Client: Here is an 80-residue minibinder for a stress-response A/B barrel domain-containing protein from Ustilaginales. How does it sit?

Starting design: GRVRLSLEDRRAVQYVAAYAGPKLLEAASALRGGEPAAEDVRRFLRMLRAPENARFYKGYEEVRESVIAMLERRLREAEQ

Target: MPVIHVVSFKYKESVSSQERLELYSQFGTFKTQCLYTDNQPYILGLKSSTENTSPENAGKGFHHIFITTFPSQDHVKYYLDKDPVHLAFVDKVKAALDDVFIYDFDV

The predicted pose of the binder on its target:
């Protein structure tokens, strides 16, 4: 069952607009650079935005959102636990965030 | 020649490259296979060692040095 993995970042005030965009762009490389155990890309889709355009304007101050589609829960587990491209990004971004939102569901 | 890289070797290369950013990550693509050309490994090593890239590893210098040492060892193995 494919999985939709939704992540949104709320950056610390001290993090510059340029650094935020560099991190956003780095996340954008995941679709081609995250490789599974068979050495093949495994992310089926990646949609993301730097701007909340909702009429309700209830984004709670979050700055960026990334919607990533995985083929299965096993792929999500690998992404979170083992994928070096993702793990390096987590290590890099964690000091920049005030808050993170994560929500997964099967489709 | 060709250099043999284990799955764990390749993961370590991808980690250090991704940590520095898109330029080094793109260079690491030549090392994704289990047997990259020695020339591609040497080019990646030059980039990993370059002062303009070394600064990205503040606080992570041991990880960077471990990958350098591993790749140098794999290159020596390929010469024999």
């Amino acid at each position: 069952m494919p999985v939709i993995h939704v992540v949104s970042f709320k950056y610390k005030e001290s993090v510059s607009s340029q650094e935020r965009l560099e991190l956003y762009s780095q996340f954008g490389t995941f679709k081609t650079q995250c490789l599974y155990t068979d050495n093949q890309p495994y992310i089926l889709g990646l949609k993301s935005s730097t701007e909340n355009t909702s009429p309700e304007n209830a984004g709670k101050g979050f700055h960026h959102i990334f919607i990533t589609t995985f083929p299965s829960q096993d792929h999500v587990k690998y992404y979170l636990d083992k994928d070096p491209v993702h793990l390096a990004f987590v290590d890099k971004v964690k000091a920049a965030l005030d808050d993170v939102f994560i929500y997964d569901f099967d489709v | 020649g060709r250099v043999r890289l284990s799955l764990e070797d390749r993961r370590a290369v991808q980690y250090v490259a991704a940590y520095a950013g898109p330029k080094l990550l793109e260079a690491a693509s030549a090392l994704r296979g289990g047997e990259p050309a020695a020339e591609d490994v040497r080019r990646f090593l030059r980039m990993l060692r370059a002062p303009e890239n070394a600064r990205f590893y503040k606080g992570y210098e041991e990880v960077r040095e471990s990958v350098i040492a591993m790749l140098e060892r794999r290159l020596r193995e390929a010469e024999q």

Consultant: Every structure and outcome here is computed, not measured. On the binder's first helix, Arg11, Gln14, Tyr15, Ala18 and Tyr19 lie along the target helix carrying Pro84, Val85, Ala88 and Asp91. From the second helix, Leu25 and Arg32 reach target Gln33, while the binder's loop residue Tyr60 rests against target Asp91.

Client: The first trial is Tyr15Val + Arg32Met. What do the original residues touch, and what happens?

Consultant: Binder Tyr15 lies against target Leu87 and Ala88 and hydrogen-bonds to Asp91; binder Arg32 meets target Gln33, Leu35 and Asn39. The pair is predicted to weaken binding greatly. No reliable pose emerges, and either mutation could be responsible.

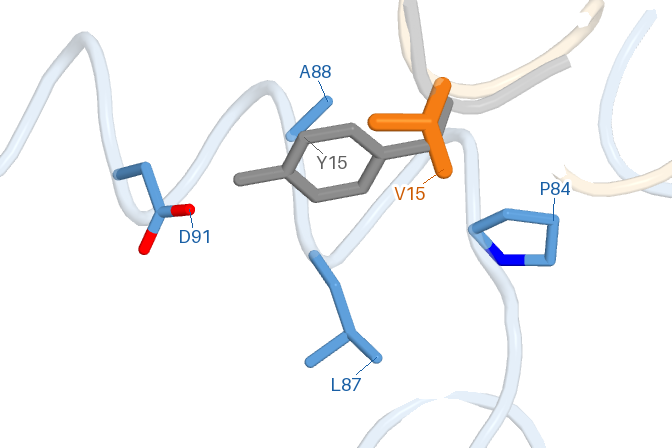
Tyr15Val near target Leu87, Ala88 and Asp91, with the old side chain gray, the new one orange and target residues blue. Each close-up shows one of several predicted models, with close polar atoms joined by dashes; some don't hold up in repeat predictions, and the text doesn't count them.

Client: What about Asp9Glu + Leu24Met? Neither original residue touches the target consistently.

Consultant: The modelled interaction gets stronger, making this the current lead. The replacements have no lasting target contacts either, so contacts don't explain the gain.

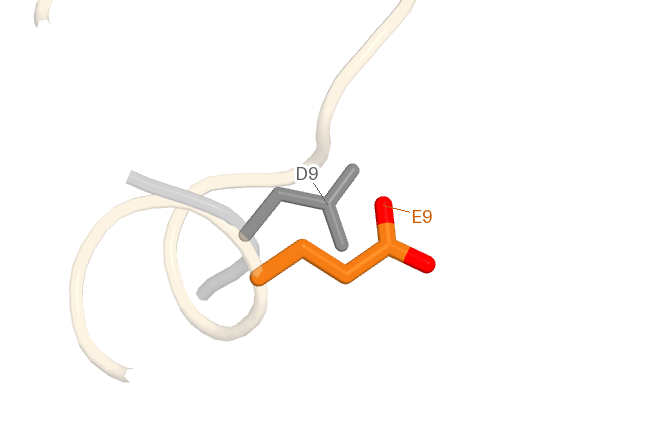
Asp9Glu, with no target residue close enough to draw.

Client: Building on that comes Leu25Phe, where the leucine nestles against target Gln33 and Val85.

Consultant: Predicted binding is much weaker, with no settled placement. An aromatic ring may be too bulky there.

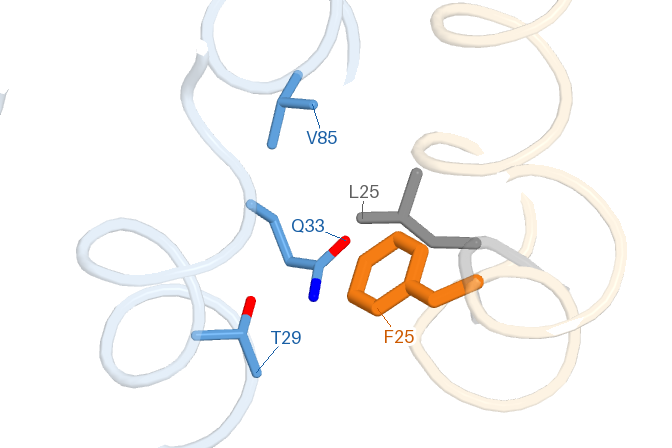
Leu25Phe beside target Thr29, Gln33 and Val85.

Client: And Tyr15Arg + Leu25Tyr, replacing the ring over target Leu87 and Ala88 and the leucine by Val85?

Consultant: The modelled interaction gets far weaker, and the pose is uncertain. Both mutations bring polar groups toward nonpolar surface, which may be costly.

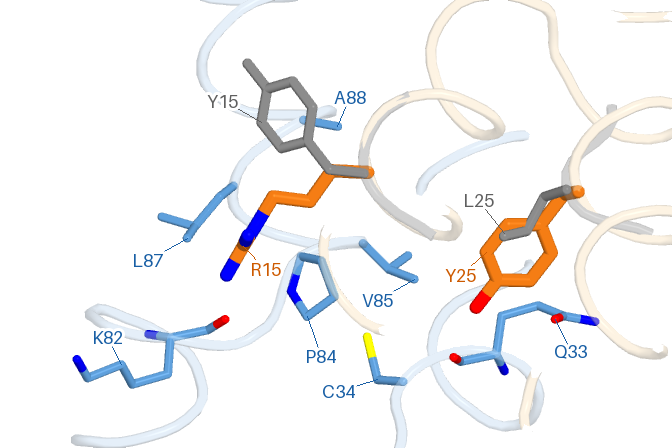
Tyr15Arg + Leu25Tyr laid onto the earlier pose, near target Gln33, Val85 and Ala88.

Client: How does Leu25Ile fare, at that same contact with target Gln33 and Val85?

Consultant: It is predicted to weaken binding, and leaves no dependable pose. Isoleucine matches leucine in size but branches nearer the backbone, so shape probably matters as well as bulk.

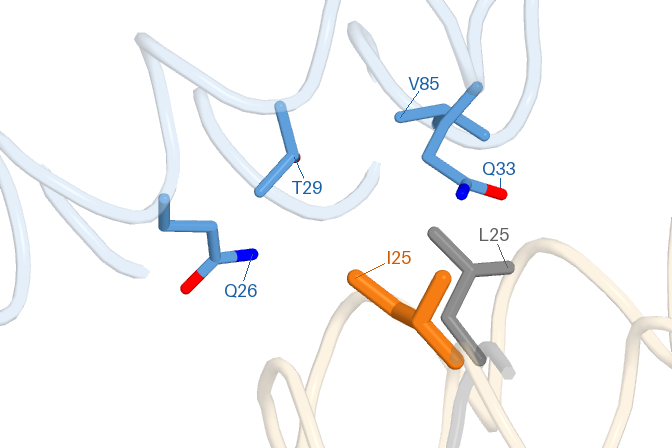
Leu25Ile among target Gln26, Thr29, Gln33 and Val85.

Client: Next is Tyr15His + Ala18Leu. The tyrosine bonds to target Asp91; what does the alanine do?

Consultant: It touches target Val85, and its backbone hydrogen-bonds to Gln26. Together these mutations sharply weaken predicted binding. The binder's position is unresolved; leucine might crowd a close approach, while histidine offers less nonpolar surface than tyrosine.

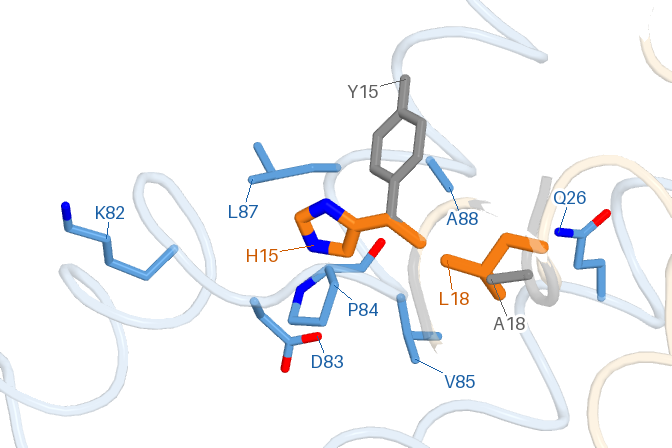
Tyr15His + Ala18Leu overlaid on the earlier pose, with target Gln26, Val85 and Ala88.

Client: What does Tyr15Arg do alone, where tyrosine meets target Leu87, Ala88 and Asp91?

Consultant: The modelled interaction gets weaker, with no clear pose. Arginine could in principle pair with target Asp91, but probably suits the neighbouring nonpolar patch poorly. The larger loss alongside Leu25Tyr suggests that mutation does its own damage.

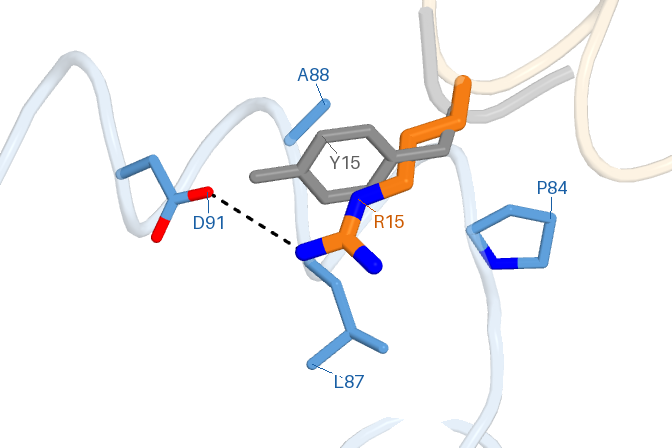
Tyr15Arg facing target Pro84, Leu87, Ala88 and Asp91.

Client: Then Tyr15Met + Pro22Ala, changing that same tyrosine and a proline resting on target Thr29?

Consultant: This is predicted to weaken binding, and no trustworthy contacts emerge. Methionine and alanine are more flexible than what they replace, which might loosen the fit, though their effects can't be separated.

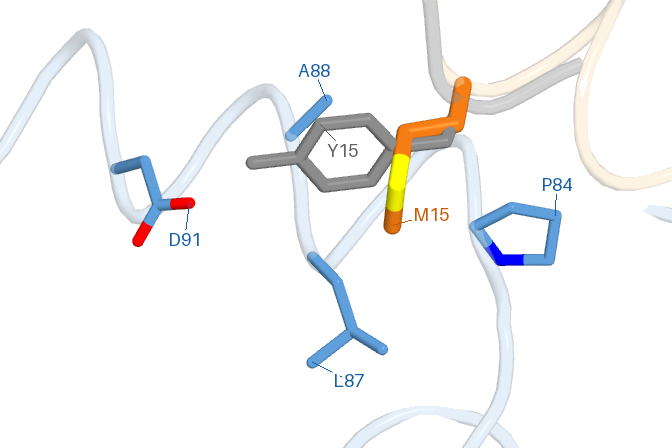
Tyr15Met near target Leu87, Ala88 and Asp91.

Client: Gln14Lys + Leu25Tyr alters the residues against target Pro84 and against Gln33 and Val85. What follows?

Consultant: A large drop in predicted binding, without a defined pose. That fits the other aromatic substitutions at binder position 25, although the lysine may contribute.

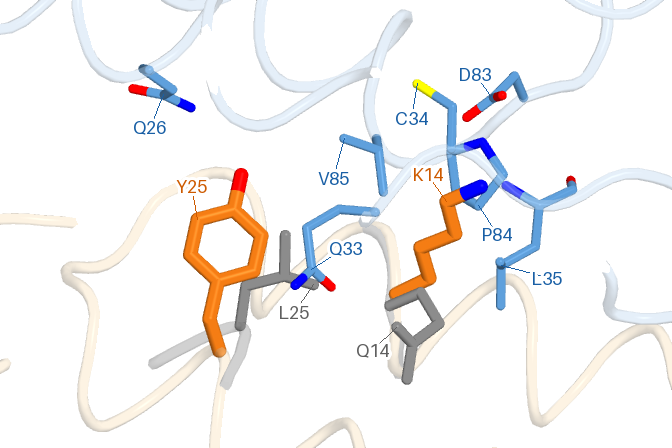
Gln14Lys + Leu25Tyr placed on the earlier pose, by target Gln33, Pro84 and Val85.

Client: And Ala18Val + Arg32Thr? The alanine adjoins target Gln26 and Val85; the arginine hydrogen-bonds to Gln33 and leans on Leu35.

Consultant: The modelled interaction becomes much weaker, and the binder finds no convincing position. Valine may be too wide, threonine too short, or both; each also favors helices less than the residue it replaces.

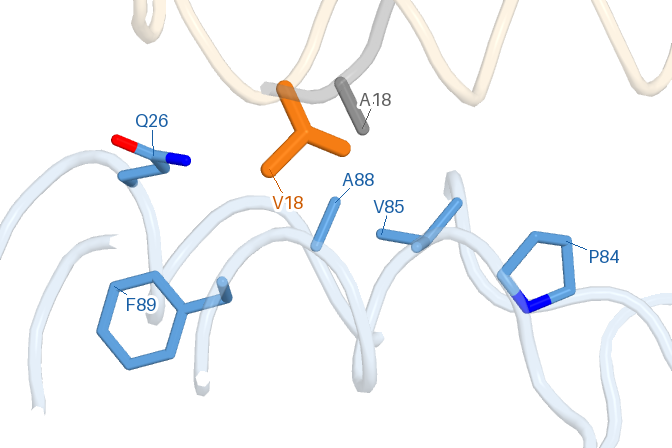
Ala18Val beside target Gln26, Val85 and Ala88.

Client: What of Tyr15Val + Ala18Tyr, at the contacts with target Ala88 and Val85?

Consultant: It is predicted to weaken binding severely. With the pose undetermined, I can only infer that a ring overfills alanine's space, or that valine covers too little of the target helix.

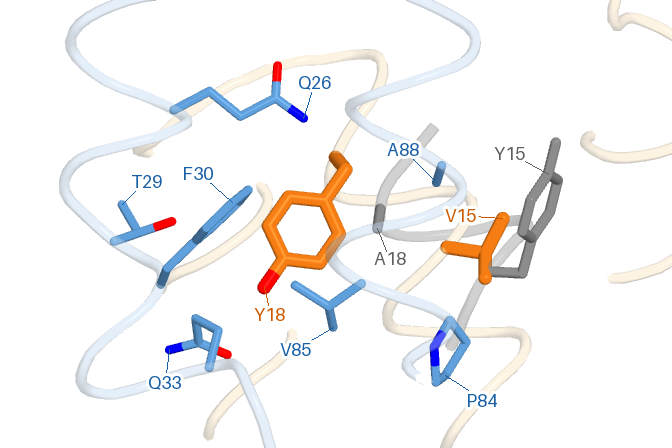
Tyr15Val + Ala18Tyr with target Gln26, Phe30, Val85 and Ala88.

Client: Now Tyr60Lys, in the binder's loop, where the ring lies against target Asp91.

Consultant: That is predicted to strengthen binding, and it joins the current lead. The lysine forms a salt bridge with target Asp91; a positive charge is probably a better partner for that carboxylate than an aromatic ring.

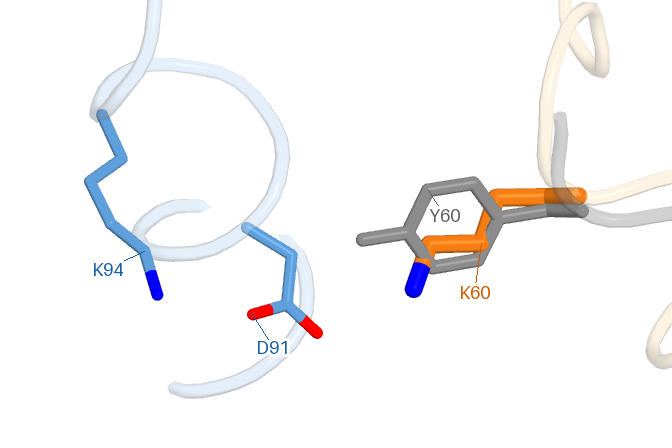
Tyr60Lys near target Asp91 and Lys94.

Client: How about Arg11Leu? In the current lead, the arginine lies across target Tyr78 and Pro84.

Consultant: Here the modelled interaction weakens. Leucine keeps the contact with target Pro84 but loses Tyr78, suggesting that arginine's reach matters.

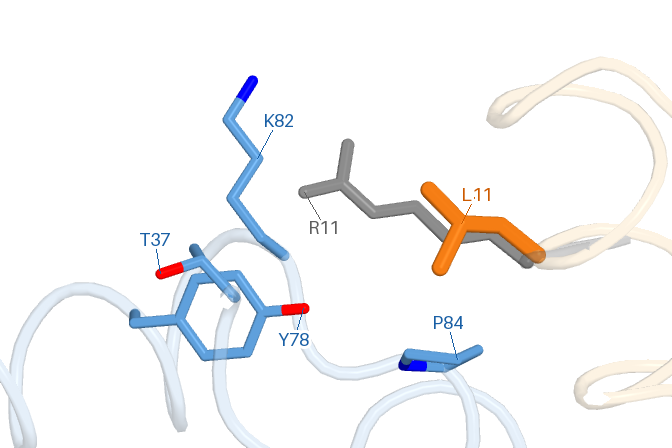
Arg11Leu beside target Thr37, Tyr78 and Pro84.

Client: Next, Arg10Leu + Tyr15Leu. The arginine has no persistent contact, while the tyrosine still meets target Leu87, Ala88 and Asp91.

Consultant: The modelled interaction gets much stronger, and both mutations enter the current lead. Binder Leu15 sits on target Pro84 and Ala88, while Leu10 only grazes target Asn39. Elsewhere, binder Leu7 now touches target Asn39, and binder Arg11 hydrogen-bonds to that asparagine and the backbone of target Tyr36. Binder Ala18 loses target Val85, and binder Tyr19 loses target Lys92. A compact leucine on the nonpolar patch may let the helix settle toward the target's loop, but neither mutation can be credited alone.

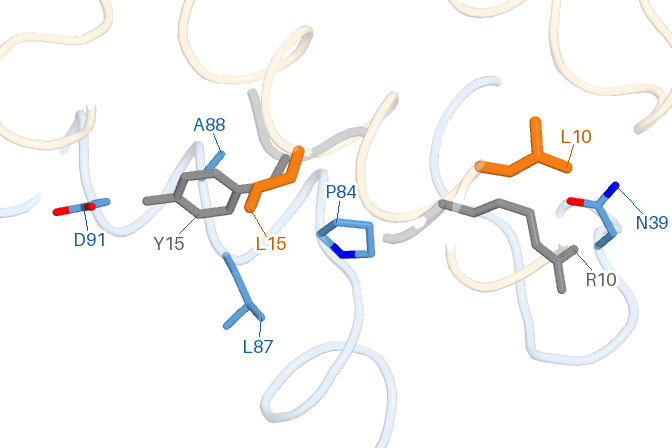
Arg10Leu + Tyr15Leu with target Asn39, Pro84, Ala88 and Asp91.

Client: From there, Leu15Val + Ala18His? The leucine covers target Pro84 and Ala88, and the alanine's backbone bonds to Gln26.

Consultant: Predicted binding weakens steeply, with no credible pose. Valine may fall short of the patch, and histidine may crowd the gap between binder and target.

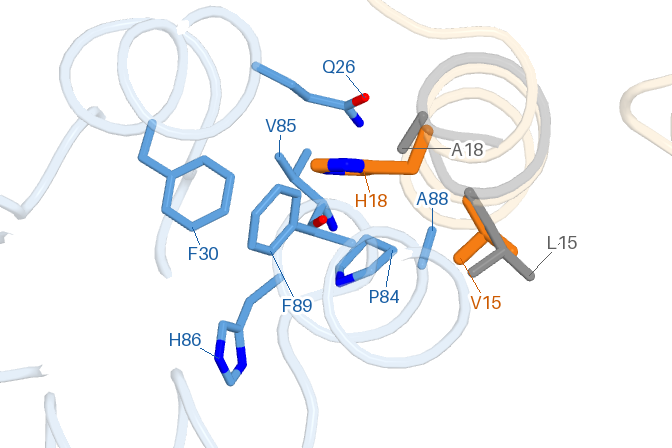
Leu15Val + Ala18His superimposed on the earlier pose, near target Gln26, Pro84 and Ala88.

Client: And Leu10Gln + Leu15Ile, changing the light touch on target Asn39 and the contact with Pro84 and Ala88?

Consultant: This pair is predicted to weaken binding greatly. Glutamine still brushes target Asn39, but isoleucine keeps only Pro84. Binder Arg11 loses its bond to target Asn39, and both it and binder Gln14 leave target Pro84. Gln14 now meets target Leu35, and binder Ala18 meets Pro84. Isoleucine's branching may shift the helix, though the glutamine could share the blame.

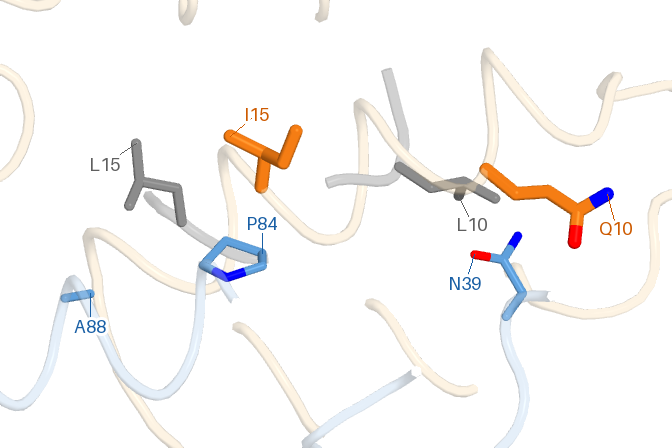
Leu10Gln + Leu15Ile beside target Asn39, Pro84 and Ala88.

Client: What happens with Leu15Arg + Lys60Asp, at the target's Pro84 and Ala88 patch and the salt bridge to Asp91?

Consultant: The modelled interaction gets far weaker, and no firm pose remains. Plausibly, aspartate repels target Asp91 while arginine puts charge on nonpolar surface.

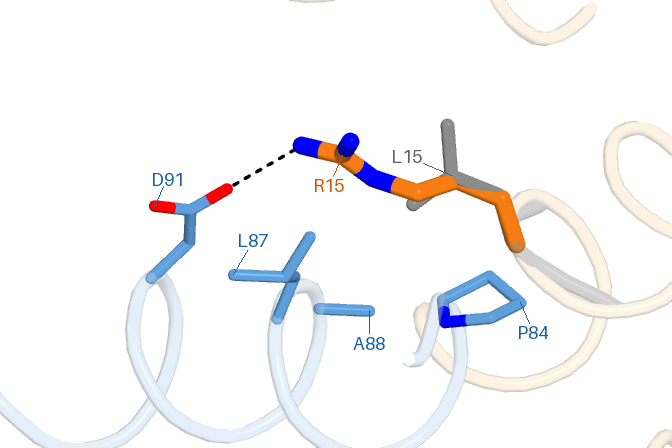
Leu15Arg near target Pro84, Ala88 and Asp91.

Client: And Gln14Leu? The glutamine now hydrogen-bonds to the backbone of target Gln33 and touches Pro84 and Val85.

Consultant: It weakens predicted binding by a wide margin. Leucine retains only target Pro84, and binder Arg11 loses its hydrogen bonds to target Tyr36 and Asn39. The glutamine's amide probably helps hold the helix where that arginine can reach the loop.

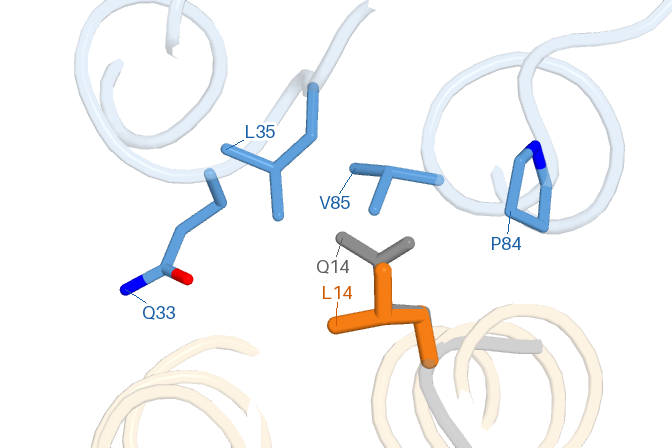
Gln14Leu among target Gln33, Leu35, Pro84 and Val85.

Client: Which design comes out best overall?

Consultant: The one carrying Asp9Glu + Arg10Leu + Tyr15Leu + Leu24Met + Tyr60Lys. It is predicted to bind much more strongly than the start, with a confidently modelled interface.

Final design: GRVRLSLEELRAVQLVAAYAGPKMLEAASALRGGEPAAEDVRRFLRMLRAPENARFYKGKEEVRESVIAMLERRLREAEQ

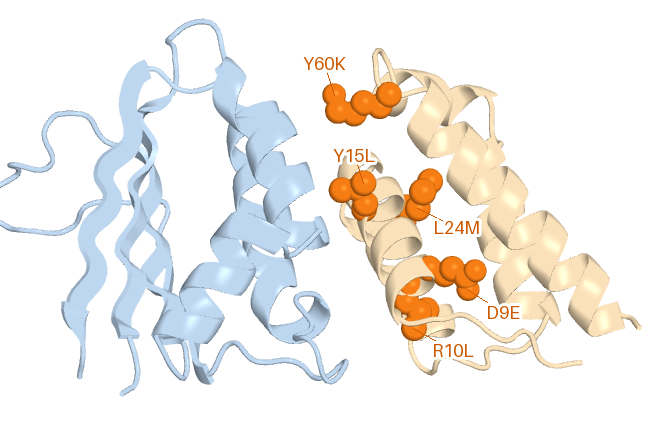
The whole final complex, with the target pale blue, the binder pale orange and side chains that differ from the start as orange spheres.

Client: So what does this target want from a binder?

Consultant: The predictions favor a compact nonpolar centre with polar anchors around it. Binder Leu15 covers target Pro84 and Ala88, though its benefit is seen only together with Leu10. Binder position 11 suits a long hydrogen-bond donor, with arginine reaching target Tyr36, Asn39 and Tyr78, and position 14 suits glutamine, bonding to the backbone of target Gln33. Target Asp91 favors a positive partner, binder Lys60, and also hydrogen-bonds to binder Tyr19.

On the binder, the predictions also favor keeping Leu25 and, less certainly because they change only in pairs, Ala18, Pro22 and Arg32. They argue against aromatics or isoleucine at 25, leucine at 11 or 14, and arginine at 15. Paired mutations further caution against valine or isoleucine at 15, larger side chains at 18 and a negative charge at 60.